# Designing a nanobody against ribosomal protein bL25

The target was the bacterial large ribosomal subunit protein bL25.

Target sequence: MSNFSLPAETRAKTGKGASRALRREGRVPVVVYGGNAEPVAAHVEEKELVRLLNTGNFFDGEVEIVVDGAAVKTVAKDVAVHPVTDRPEHVDFLRV

Starting nanobody, numbered sequentially along the chain: EVQLVESGGGLVQAGGSLRLSCVASGITISEVLLAWYRQPPGNERDWVATIFRDFIDYADSVKGRFTVSRDNAKNTLYLQMNSLEPEDTATYYCWDSVDMIWGQGTLVTVSS

All structures and binding outcomes here were predicted by computation, and none was measured.

## Step 1: S97→D

Swapping S97 in the binder's CDR3 for aspartate made the modelled interaction much stronger. Serine had hydrogen-bonded to target D92. In a shifted pose, aspartate instead formed a salt bridge and a backbone hydrogen bond with target R11 and rested against target V31. Pairing with the arginine probably outweighed losses elsewhere, including binder W95's contact with target Y33. This variant became the template, the design on which further swaps were made.

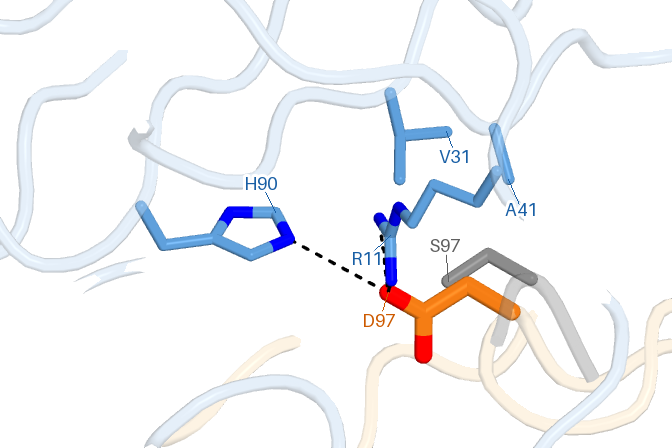
S97→D near target R11, V31, A41 and H90, with the old binder laid onto the new pose, the old side chain gray, the new one orange and target residues blue. Dashes in these pictures mark polar contacts in a single prediction; the text goes by what most predictions agree on, which may be fewer bonds.

## Step 2: E31→D, T50→I and F55→L

Predicted affinity decreased sharply with E31→D, T50→I and F55→L. Binder position 31 made no lasting contact in either form, and position 50 stayed against target Y33. In CDR2, F55 had covered target K77, D78 and D92, whereas leucine reached only D92. Losing the broad ring was a plausible cause, though not an isolated one. The template was kept.

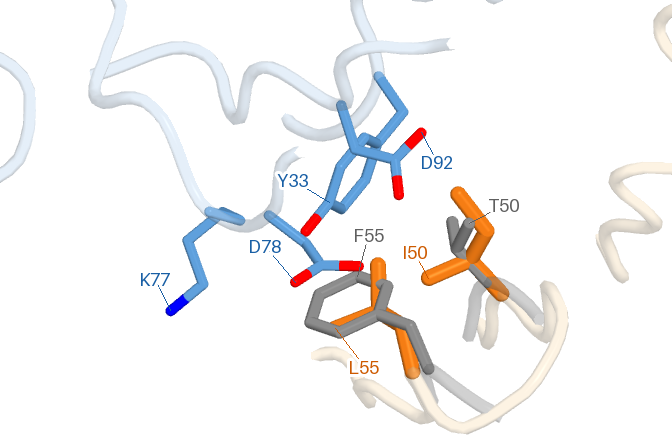
F55→L and T50→I beside target Y33, K77, D78 and D92.

## Step 3: D57→S, D97→F and V98→S

The variant with D57→S, D97→F and V98→S was predicted to bind worse and was set aside. Binder D57 gave up its salt bridge to target K77 and hydrogen bond to target Y33. As the pose shifted, F97 lay against target P39 and A41 instead of R11, and S98 only grazed target S19. New packing apparently did not repay the lost charge pairs.

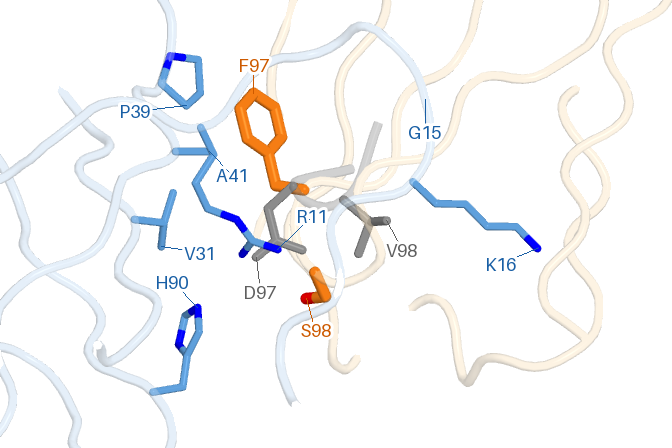
D97→F and V98→S with target R11, G15, V31, P39 and A41.

## Step 4: F52→H, F55→H and D97→S

Computed binding went down steeply after F52→H, F55→H and D97→S, so the template stood. The binder shifted, with H52 hydrogen-bonding to target D78, whereas phenylalanine had met target A80 and H90. H55 found no steady partner, and S97 returned from target R11 to D92. Both reduced CDR2 packing and the missing salt bridge may have contributed.

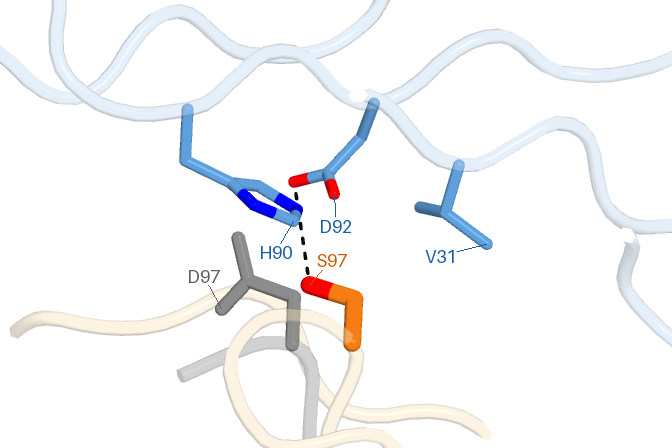
D97→S near target V31, H90 and D92, with the old binder laid onto the new pose.

## Step 5: L33→F, T50→N and F52→L

Predicted affinity increased with L33→F, T50→N and F52→L. In CDR1, leucine had touched only target V31, but phenylalanine spanned V31, Y33, H90 and D92, suggesting that a flat ring suited this stretch of sheet. Binder N50 stayed against target Y33, while L52 kept target H90 and released A80.

Elsewhere, binder R45 gained a salt bridge to target E38, and R53 a hydrogen bond to the backbone of target V81. This step alone could not apportion the credit. All three swaps joined D97 in the new template.

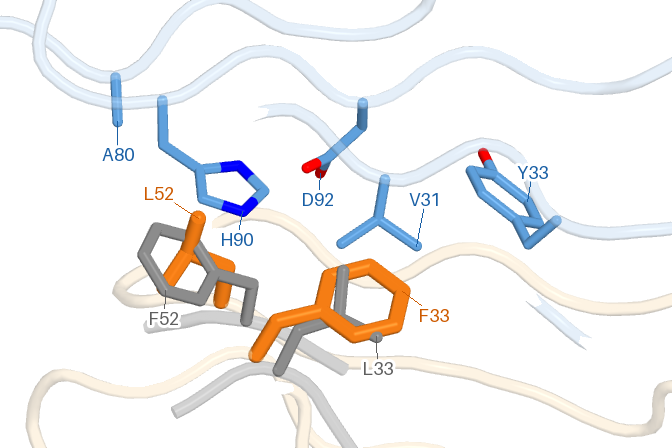
L33→F and F52→L among target V31, Y33, A80, H90 and D92.

## Step 6: F33→S, N50→G and F55→I

With F33→S, N50→G and F55→I, the modelled interaction became much weaker. Binder S33 offered a hydrogen bond to target D92 in place of the ring's broad packing, G50 lost target Y33, and I55 kept target D78 but not K77. The pose shifted, and the smaller side chains probably left the sheet poorly covered. None was carried forward.

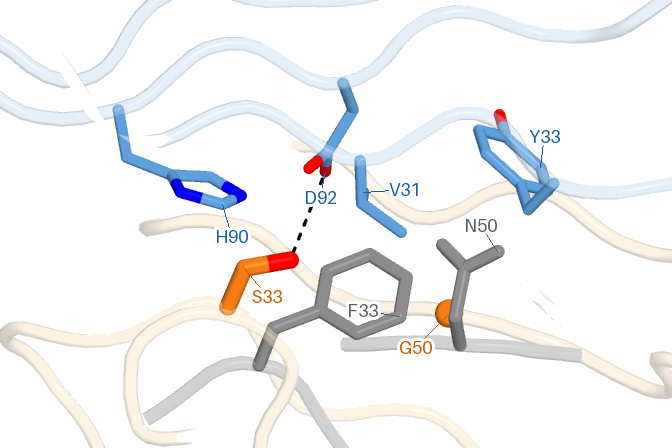
F33→S and N50→G with target V31, Y33, H90 and D92.

## Step 7: V32→T

The single swap V32→T left computed binding essentially unchanged. Neither valine nor the similarly shaped, more polar threonine made a persistent target contact from this CDR1 position, which likely explained the tolerance. The template retained valine.

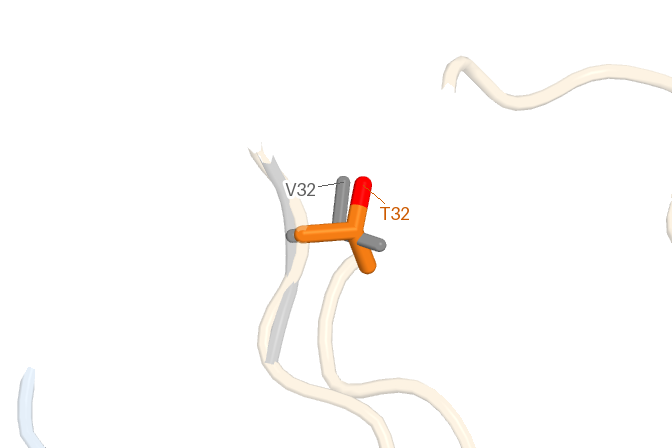
V32→T, with no target residue near enough to be drawn.

## Step 8: R53→G, W95→E and D97→R

The predicted effect of R53→G, W95→E and D97→R was strongly negative. Binder R53 had engaged target A80, V81 and E89, and W95 had covered the nonpolar target residues V31, P39 and A41. Neither replacement held a contact. The binder adopted a different pose, with R97 paired to target E38, perhaps because its positive charge no longer suited target R11. The template was unchanged.

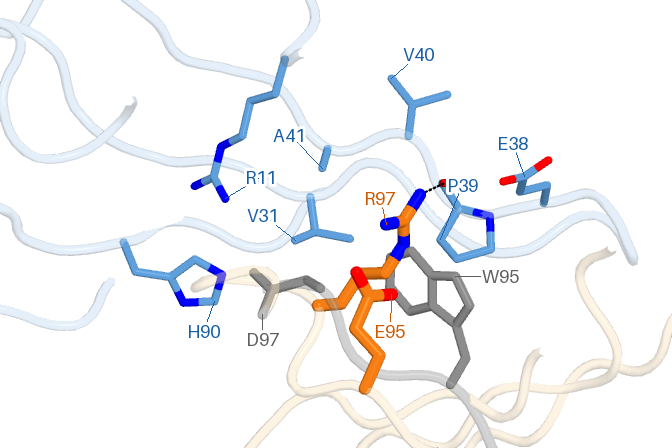
D97→R and W95→E with target R11, V31, E38, P39 and A41.

## Step 9: F33→L, N50→T and D97→S

Restoring starting residues through F33→L, N50→T and D97→S greatly decreased predicted affinity. In the shifted pose, binder L33 missed target V31 and H90, S97 exchanged the salt bridge to target R11 for a hydrogen bond to D92, and T50 still met target Y33. The contacts pointed toward binder positions 33 and 97 without separating them. The reversions were dropped.

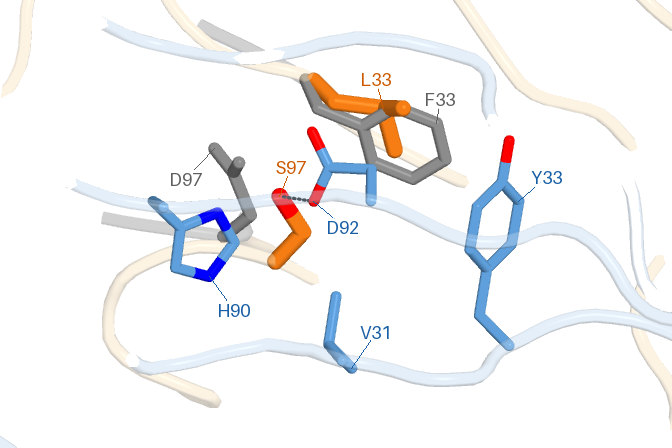
D97→S and F33→L near target V31, Y33, H90 and D92, with the old binder laid onto the new pose.

## Step 10: F33→L

On its own, F33→L sent computed binding far down. Leucine retained target Y33 and D92 but did not reach V31 or H90. Binder L52 also lost target H90, and R53 left target A80 and V81. This isolated the importance of phenylalanine, which stayed in the template, and suggested that the ring also helped seat CDR2.

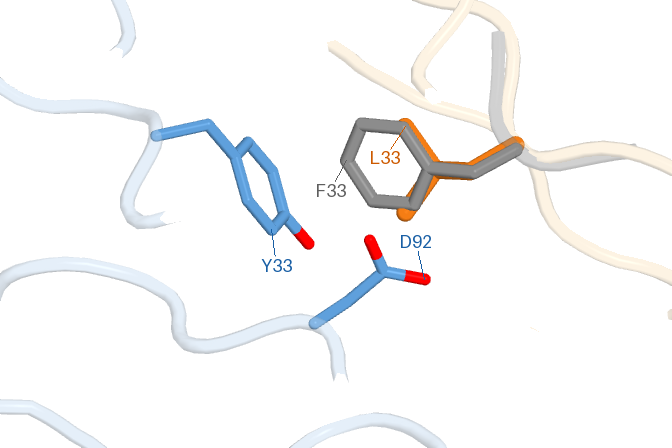
F33→L beside target Y33 and D92, with the old binder laid onto the new pose.

## Step 11: F33→I

The F33→I variant was predicted to bind much worse and was not kept. Like leucine, isoleucine touched only target Y33 and D92. Binder D97 also came close to the like charge of target D92. Hydrophobicity alone seemed insufficient at a position where phenylalanine had supplied both width and reach.

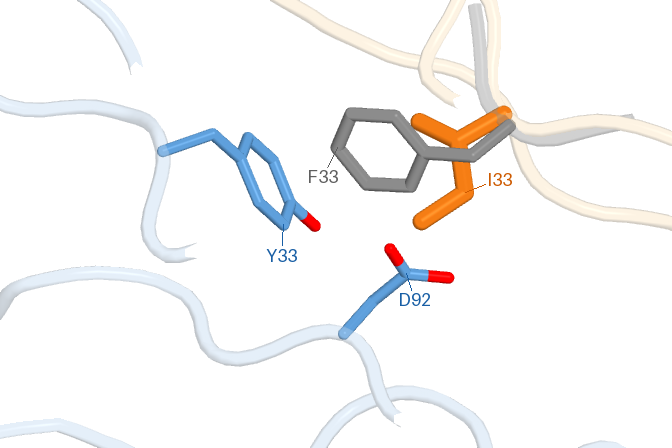
F33→I beside target Y33 and D92, with the old binder laid onto the new pose.

## Step 12: D57→I

The swap D57→I in CDR2 weakened the modelled interaction. Aspartate had formed a salt bridge with target K77 while touching and hydrogen-bonding to target Y33. Isoleucine merely leaned on K77. Its inability to pair with an amine or a hydroxyl probably explained the loss, and D57 remained.

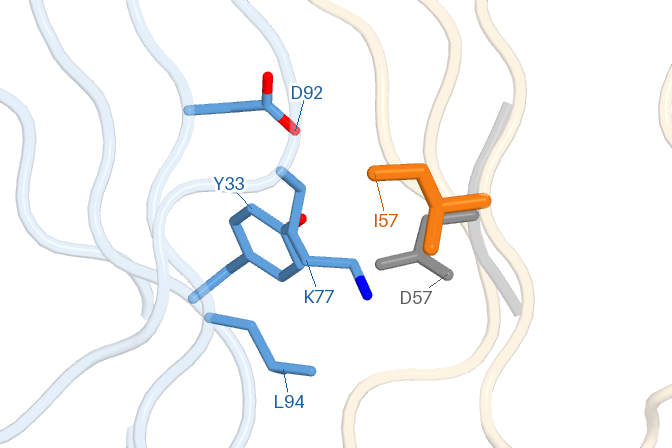
D57→I with target Y33, K77, D92 and L94.

## Step 13: F33→P, R53→K and F55→K

A large decrease in predicted affinity followed F33→P, R53→K and F55→K. Proline touched only target H90, and K53, despite keeping the positive charge, held none of arginine's contacts. Binder K55 formed a salt bridge with target D78, but this apparently could not offset the losses. The template stood.

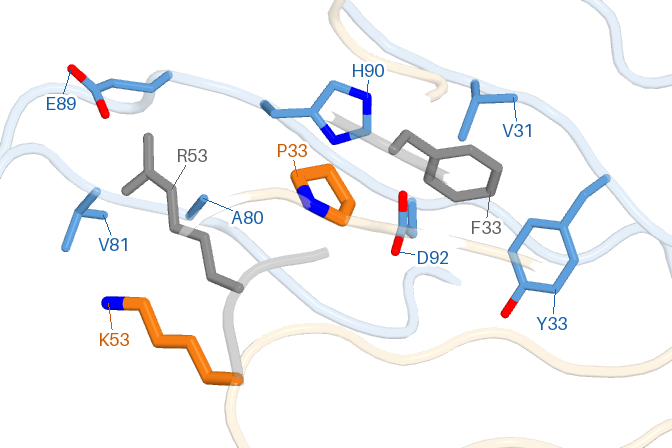
F33→P and R53→K with target V31, Y33, A80, V81, E89 and H90.

## Step 14: N50→E, F55→L and D99→G

Together, N50→E, F55→L and D99→G had a strongly negative predicted effect and were discarded. Binder E50 still lay against target Y33 but brought a negative charge near target D92. L55 lost target K77, while binder position 99 remained marginal to the interface. Repulsion and reduced packing were both plausible causes.

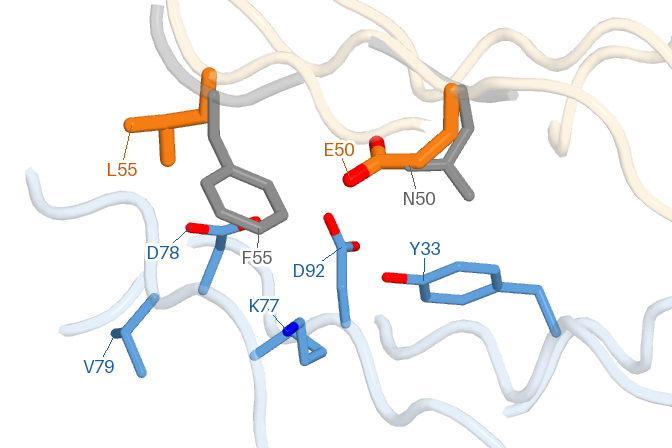
F55→L and N50→E near target Y33, K77, D78 and D92.

## Step 15: N50→Q, D57→G and V98→I

Computed binding went down sharply with N50→Q, D57→G and V98→I. The binder docked differently, with Q50 hydrogen-bonding to the target backbone at G34 and A37, and I98 meeting target S19 and H90 instead of G15. G57 lost target Y33 and K77, which may have contributed, although the new pose obscured each swap's share. The template was retained.

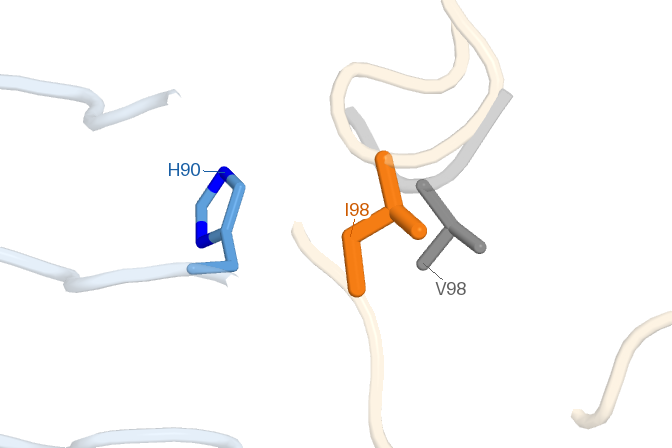
V98→I beside target H90, with the old binder laid onto the new pose.

## Step 16: R53→K, F55→I and D97→N

The swaps R53→K, F55→I and D97→N made the modelled interaction far weaker and were not adopted. Binder K53 paired with target D78 instead of E89, and I55 moved to target Y33 and L94. N97 preserved the backbone hydrogen bond to target R11 and the contact with V31, but its neutral amide could not form the salt bridge. This was consistent with a need for negative charge there, without proving it.

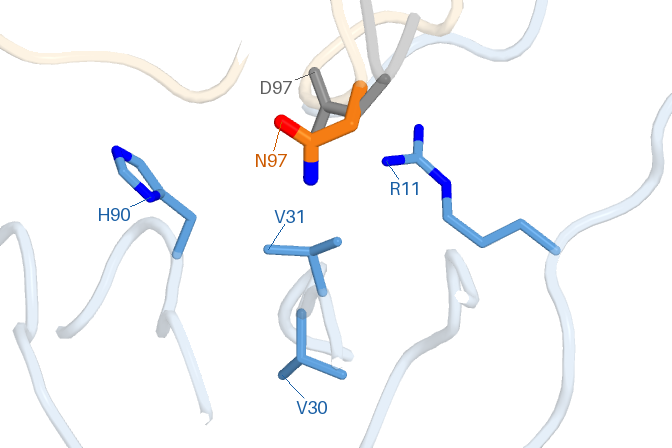
D97→N among target R11, V30, V31 and H90.

## Step 17: F33→I, L52→F and V98→Y

The design carrying F33→I, L52→F and V98→Y was predicted to bind far worse, leaving the template in place. Binder F33 and L52 had both touched target H90, and V98 had met target G15. The variant could not be placed reliably on the target, so no new contacts could explain the result, although F33→I had already been costly alone.

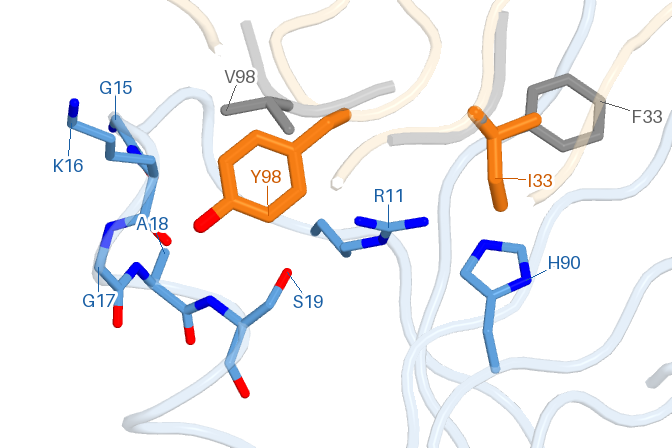
V98→Y and F33→I, with the variant laid onto the template's pose near target R11, G15, K16, S19 and H90.

## Step 18: D57→L

Predicted affinity decreased greatly with D57→L, and aspartate was kept. Leucine rested against target Y33 and K77 but supplied neither the hydrogen bond nor the salt bridge, again suggesting that this site favored polar pairing. The contacts did not explain why leucine fared worse than isoleucine.

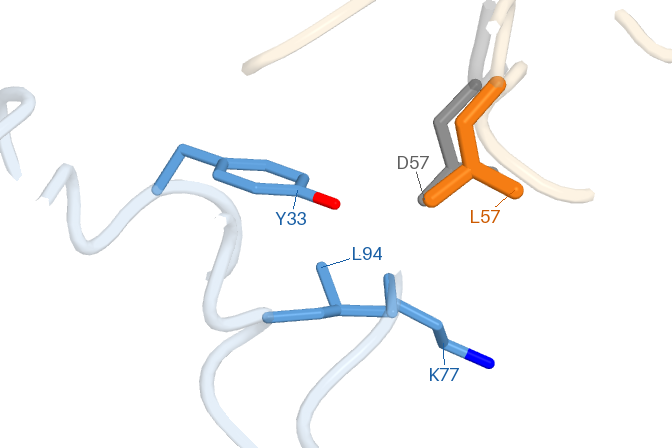
D57→L with target Y33, K77 and L94.

## Step 19: F33→W, F55→R and W95→N

After F33→W, F55→R and W95→N, computed binding fell far below the template's. In a shifted pose, binder W33 kept target H90 and D92 but traded V31 and Y33 for D78, V79 and A80. R55 formed a salt bridge with target D78, while N95 lost target V31, P39 and A41. Leaving that nonpolar patch may have outweighed the new contacts, though the larger ring's own effect was not isolated. The swaps were dropped.

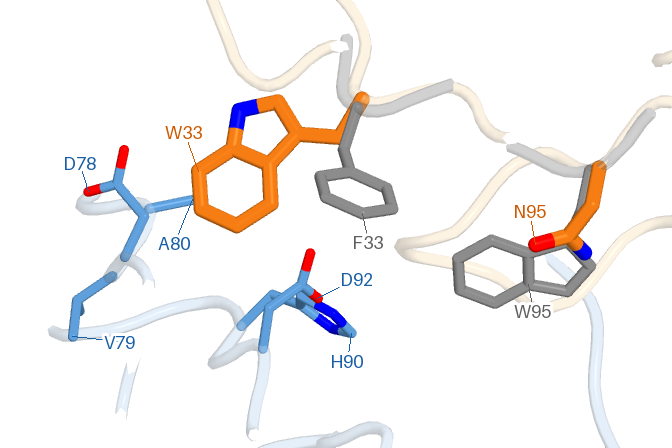
F33→W and W95→N near target D78, V79, A80, H90 and D92, with the old binder laid onto the new pose.

## The final design: L33→F, T50→N, F52→L and S97→D

The best design overall was the template from step 5, which was predicted to bind far better than the starting nanobody and had a confidently modelled interface.

Final sequence: EVQLVESGGGLVQAGGSLRLSCVASGITISEVFLAWYRQPPGNERDWVANILRDFIDYADSVKGRFTVSRDNAKNTLYLQMNSLEPEDTATYYCWDDVDMIWGQGTLVTVSS

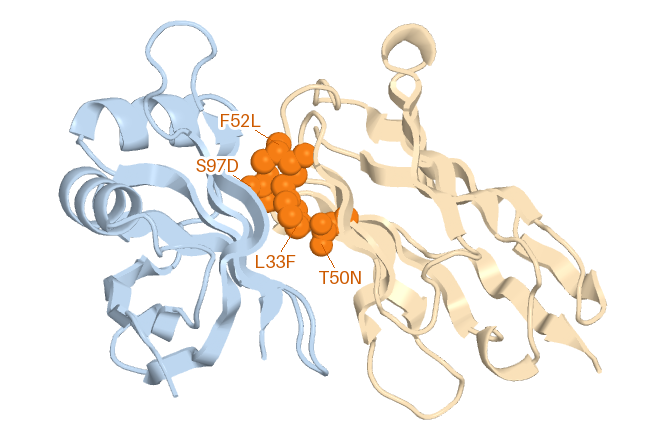
The whole final complex, with the target pale blue, the binder pale orange and side chains that differ from the start as orange spheres.

## What bL25 wants from a binder

Single swaps gave the clearest evidence for binder positions 33, 57 and 97. The predictions favored phenylalanine at 33, spread across target V31, Y33, H90 and D92. They favored aspartate at 57, pairing with target K77 and Y33, and aspartate at 97, pairing with target R11.

Less directly, combined swaps supported keeping binder W95 over target V31, P39 and A41, binder F55 against target K77 and D78, and binder R53 reaching target V81 and E89. The framework residues Y37, R45, W47 and W102 also contacted the target but were never varied.

The predictions argued against leucine or isoleucine at binder position 33 or 57. More tentatively, they disfavored removing or reversing the charge at 97, placing an acid at 50 near target D92, and replacing W95 with a smaller polar residue. Overall, they favored aromatic side chains covering the target's sheet, together with charges matched to their particular target partners.